# Design review: a minibinder for bacterial single-stranded DNA-binding protein

Target sequence: MEDCYNHVELCGGVLTAPEPSHTNHGESFYRFLLSVPRLSGLNDELPVLVRESLLPADLSPGDTVTLLGQLRSFNNRSGIGQRLVLSVFARSLVKSPGAEIKNHIRLCGAVCKPPVLRSTPLGREICDLLLAVNRRCGRSDYLPVICWGLLARQAAELTTGDSFCAEGRVQSRVYLKVVDGETQQRTAYEVSVMHMANREDFPPE

Starting binder sequence: MKRIEELKKKATIVEDYEEMDAIAQNSVEFDFFSEYDEEEGLYYYFLAVKDKDGNKYLYAMPSSEKDLLVR

All structures and binding effects described here are computed rather than measured.

## Candidate 1: S34V and V70A

Binder S34 lies in the first strand and V70 in the C-terminal tail. The starting design has no reliable pose, so neither has assignable contacts. The S34V/V70A variant is predicted to behave as an improved binder and becomes the current lead.

A70 rests against target Y175, while V34 makes no lasting target contact. Valine may stabilize the strand, or alanine may help this tail settle, but the pairing leaves their contributions unresolved.

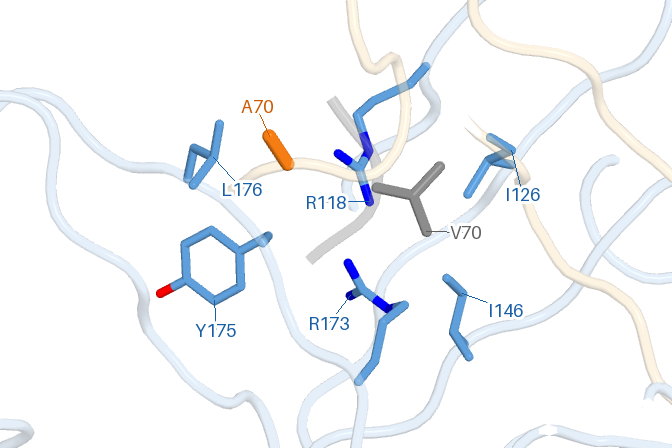
V70A near target R173 and Y175, with the old side chain gray, the new one orange and target residues blue. Throughout, dashed lines are the polar contacts of just the one model drawn; some don't hold up in repeat predictions, and the text doesn't count them.

## Candidate 2: Q25K and F30I

Binder Q25, in the second helix, grazes target H195, and F30, in the first strand, lies against target V193 and M194. Due to Q25K and F30I, the modelled interaction is undermined, and the lead stands.

K25 still only grazes H195. I30 keeps M194 and forms a backbone hydrogen bond to target R169, but loses V193. Binder Y17 gains a hydrogen bond to the target L150 backbone, while the tail loses packing against target P121 and Y175. Isoleucine may cover the hydrophobic patch less fully than phenylalanine, although Q25K could also contribute.

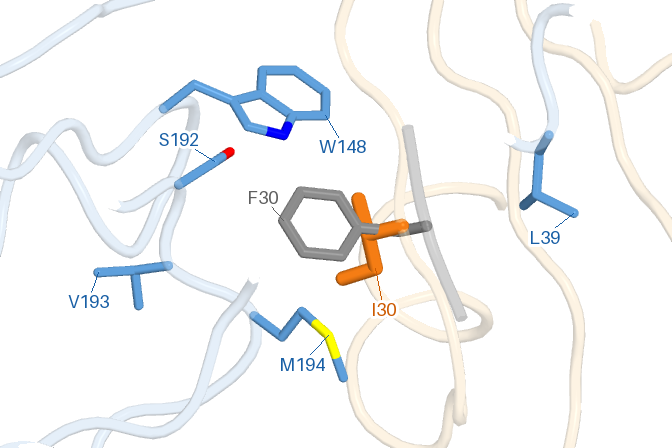
F30I beside target V193 and M194.

## Candidate 3: R3Y and L7H

In the binder's first helix, R3 lies along target S40, G41 and L42, and L7 also meets S40. With R3Y and L7H, the binder is expected to bind far less avidly, so neither is kept.

No dependable pose emerges. Rigid rings may fit this target loop less well than flexible arginine and aliphatic leucine.

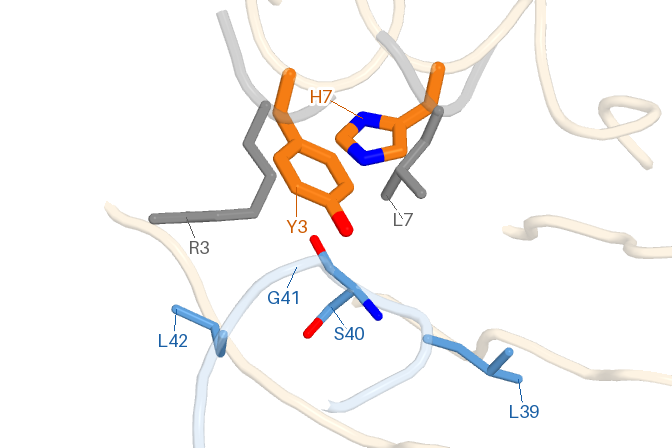
R3Y and L7H overlaid on the lead's pose, with target L39, S40, G41 and L42.

## Candidate 4: R3I and D31W

Binder R3 contacts the target's S40 loop. D31, in the first strand, forms a salt bridge with target R38 and hydrogen bonds to S40 and the backbone of L39 and S40. The R3I/D31W variant is modelled as a severely compromised binder and is dropped.

Its position on the target is uncertain. Tryptophan cannot reproduce the charge pairing or hydrogen bonds of a carboxylate, a plausible cost alongside the loss of R3.

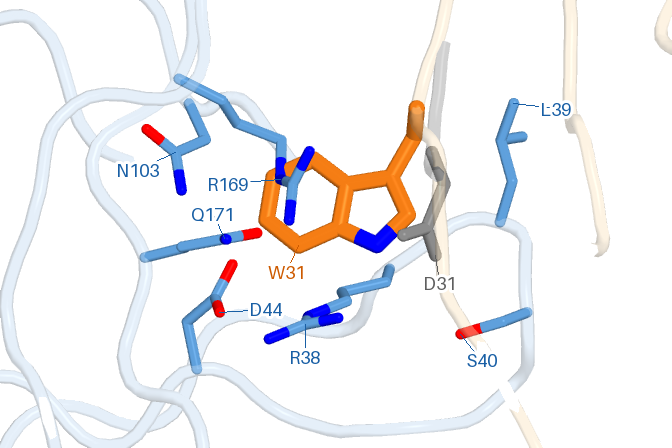
D31W overlaid on the lead's pose, with target R38, L39 and S40.

## Candidate 5: Y17H and D31T

Binder Y17, in the second helix, leans on target R124 and W148, while D31 engages target R38 through S40. Due to Y17H and D31T, the computed interaction is greatly undermined, and the lead is unchanged.

New contacts cannot be assigned. Threonine can hydrogen bond but lacks the charge to pair with arginine, and histidine offers less packing surface than tyrosine. Either could account for the decline.

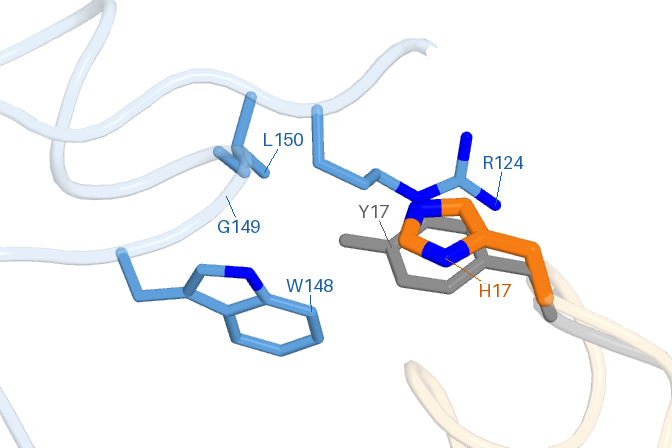
Y17H overlaid on the lead's pose, with target R124 and W148.

## Candidate 6: F30K and F32L

On the binder's first strand, F30 covers target V193 and M194, and F32 meets target W148. With F30K and F32L, the prediction is that the binder may well bind less avidly, so both phenylalanines stay.

The binder shifts. K30 contacts target M194 and hydrogen bonds to its backbone, and L32 touches target I146 and W148. The second helix gains contacts, but binder L68 leaves target R118, T120 and P121. The aromatic rings may support an orientation that keeps the tail seated.

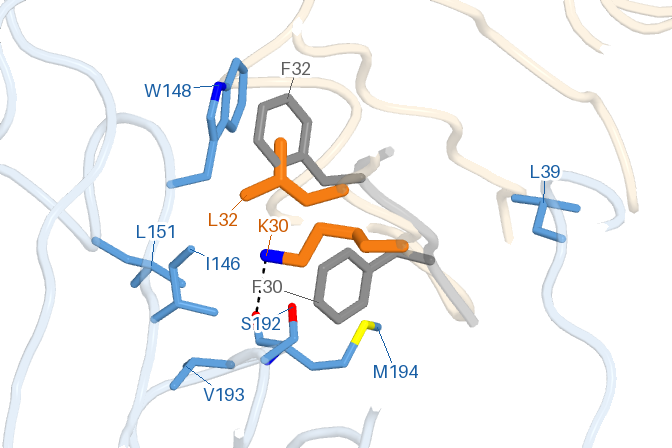
F30K and F32L with target I146, W148, V193 and M194.

## Candidate 7: L68V and L69F

In the binder's tail, L68 contacts target T120 and P121 and makes a backbone hydrogen bond to R118. Binder L69 nestles against target I126 and R173, its backbone bonding to the latter. The L68V/L69F variant is predicted to be a compromised binder and is set aside.

It lacks a well-defined pose. Phenylalanine may be too bulky for the space L69 occupies, though this pair does not isolate that effect.

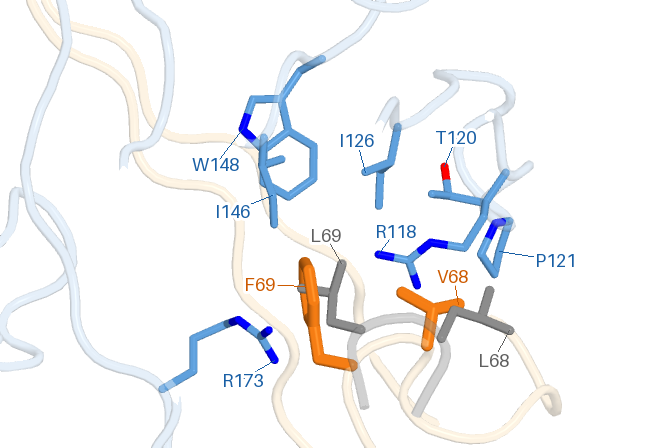
L68V and L69F with target T120, P121, I126 and R173.

## Candidate 8: E29M and D31L

Binder E29, in the first strand, rests on target L39, close to where binder D31 pairs with target R38. Due to E29M and D31L, the predicted interaction is sharply undermined, and neither carries forward.

The binder cannot be placed reliably. Removing both negative charges probably suits this arginine-bearing surface poorly. Every D31 replacement has accompanied a large decline, though always alongside another substitution.

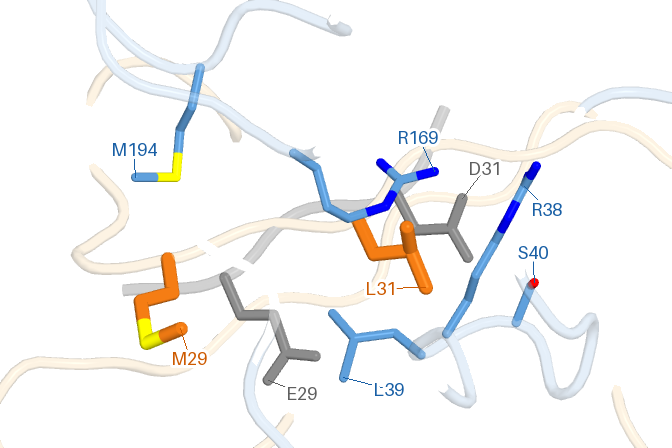
E29M and D31L overlaid on the lead's pose, with target R38, L39 and R169.

## Candidate 9: I13L and F32Y

Binder I13 sits in a loop without persistent target contact, while F32 touches target W148. With I13L and F32Y, the binder is computed to bind far less avidly, leaving the lead in place.

There is no trustworthy pose to explain this. The added hydroxyl may be costly to bury, or leucine may disturb the binder's own fold.

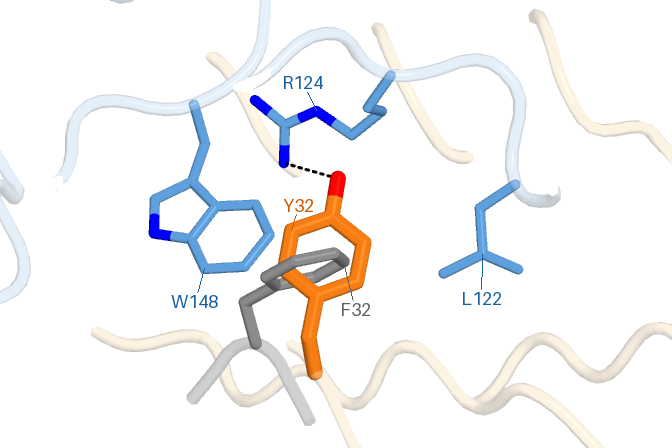
F32Y with target L122, R124 and W148.

## Candidate 10: E29D and L68D

Binder E29 contacts target L39, and binder L68 lies against target T120 and P121. The E29D/L68D variant behaves as a compromised binder in the prediction and is not retained.

Its placement is unresolved. Aspartate preserves the charge at position 29 but shortens its reach, and at 68 it puts a charge where leucine met a nonpolar proline ring. Either could be unfavorable.

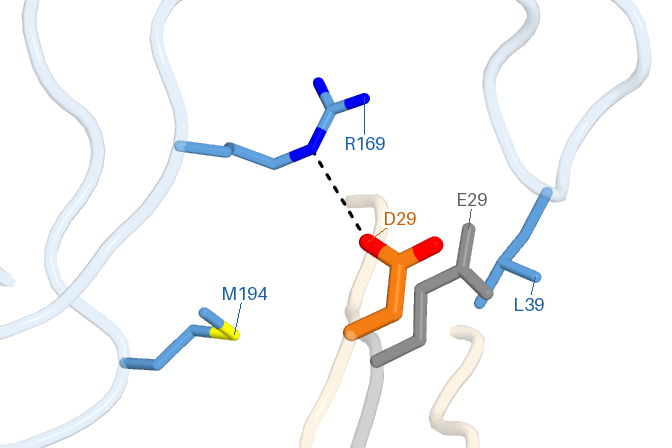
E29D with target L39, R169 and M194.

## Candidate 11: E29K and F32I

Binder E29 and F32 meet target L39 and W148, respectively. Due to E29K and F32I, the modelled interaction is heavily undermined, and the lead holds.

No convincing pose remains. Lysine may be repelled by nearby target arginines, while isoleucine gives up the flat aromatic face at position 32.

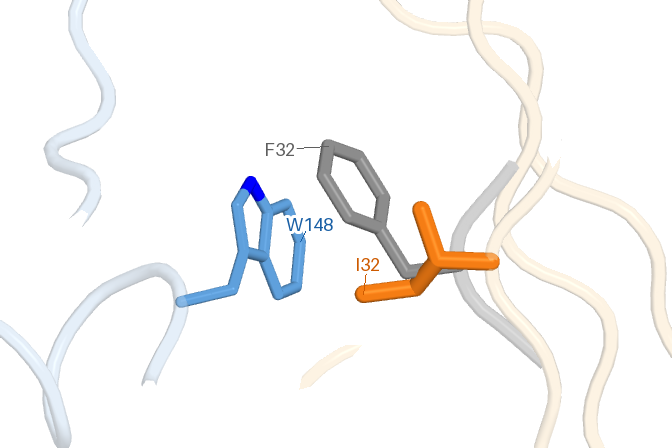
F32I overlaid on the lead's pose, with target W148.

## Candidate 12: S27T and A70Q

Binder S27, in the loop before the first strand, brushes target M194 and H195, and binder A70 touches target Y175. With S27T and A70Q, the binder is expected to bind less avidly, so both are discarded.

The new contacts are uncertain. Both side chains grow, making crowding a possible cause.

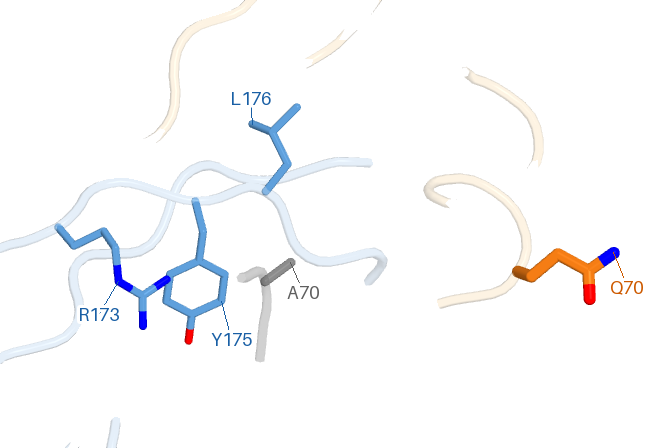
A70Q overlaid on the lead's pose, with target R173, Y175 and L176.

## Candidate 13: F33Y and R71K

Binder F33, in the first strand, sits against target S40 and L42. The binder's terminal R71 forms salt bridges with target D128 and E190 and touches Y175, despite lying near the like-charged R173. The F33Y/R71K variant is predicted to be a badly compromised binder and is dropped.

These conservative substitutions leave no reliable pose. Lysine may not span both carboxylates as arginine's broad guanidinium group does, or the tyrosine hydroxyl may fit poorly against the target loop.

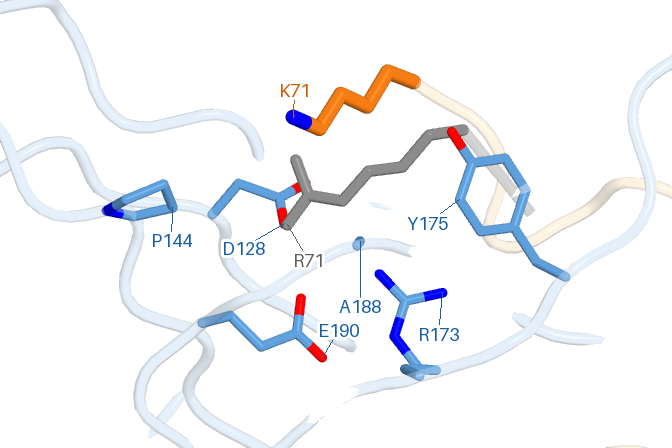
R71K with target D128, R173, Y175 and E190.

## Candidate 14: M20L and K56E

Neither binder M20, in the second helix, nor K56, in the third strand, contacts the target consistently. Due to M20L and K56E, the computed interaction is strongly reinforced, and this candidate becomes the current lead.

L20 still has no stable target contact, and E56 only skims target L39, but the pose moves. Binder Y17 gains target L122, binder Q25 gains target L151, and binder F32 trades target W148 for R124. The first helix loses some packing at target S40 and L42. Direct contacts of the new residues do not explain the gain. Leucine may adjust internal packing, or the charge reversal may better complement this arginine-rich site.

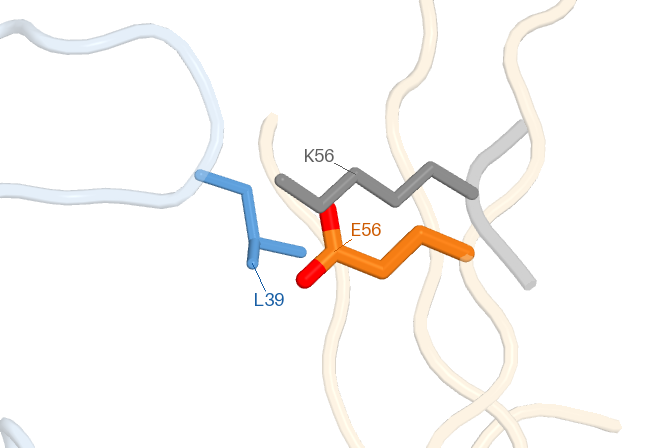
K56E with target L39.

## Candidate 15: L68V and A70V

In the current lead, binder L68 touches target P121, and the backbone of binder A70 hydrogen bonds to target R118. With L68V and A70V, the binder is predicted to bind more avidly, and both carry forward.

V68 only brushes target T120 and P121, and V70 has no sustained contact. Elsewhere, binder E29 gains packing and a salt bridge with target R169, while binder F30 and D31 lose their bonds to that arginine and Q25 leaves target L151. The benefit may therefore be indirect. L68V also appeared in candidate 7, which casts suspicion on L69F there, although the backgrounds differ. Restoring V70 shows that alanine is unnecessary in this context.

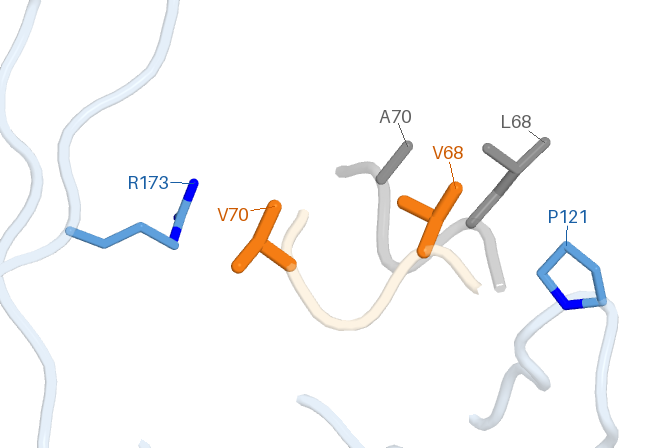
L68V and A70V with target P121 and R173.

## The resulting design

Candidate 15 is the best overall and is predicted to bind far better than the start, from which it differs by M20L, S34V, K56E and L68V.

Final binder sequence: MKRIEELKKKATIVEDYEELDAIAQNSVEFDFFVEYDEEEGLYYYFLAVKDKDGNEYLYAMPSSEKDVLVR

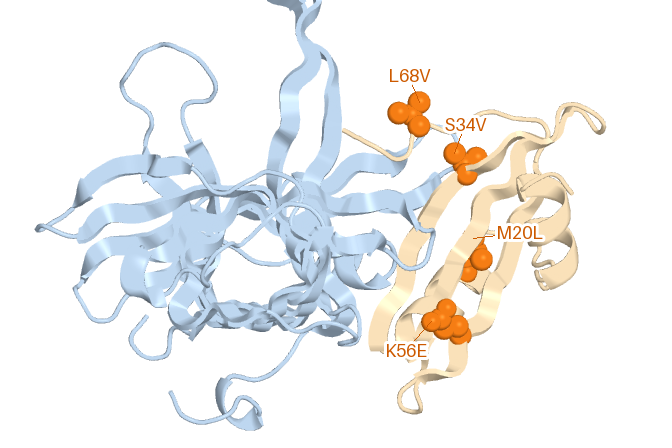
The final complex, with the target pale blue, the binder pale orange and side chains that differ from the start as orange spheres.

## What this target wants from a binder

The predictions favor a first strand that combines acidic and aromatic side chains. Binder E29 pairs with target R169, and binder D31 lies against target R38 while hydrogen bonding to S40. Binder phenylalanines 30, 32 and 33 meet target M194, R124 and S40, respectively.

Around that strand, the modelled interface uses arginine at binder position 3 to reach the target S40 backbone, and at 71 to bridge target D128 and E190. Binder Y17, Y45, E65 and D67 gather around target L122, although the last three are never varied. The favored background has leucine at 20 and 69, valine at 34, 68 and 70, and glutamate at 56.

The predictions disfavor removing the acids at binder positions 29 and 31, replacing the interface aromatics or arginines even conservatively, and adding charge at 68 or bulk at 69. Because all substitutions come in pairs, each single-position preference remains an inference.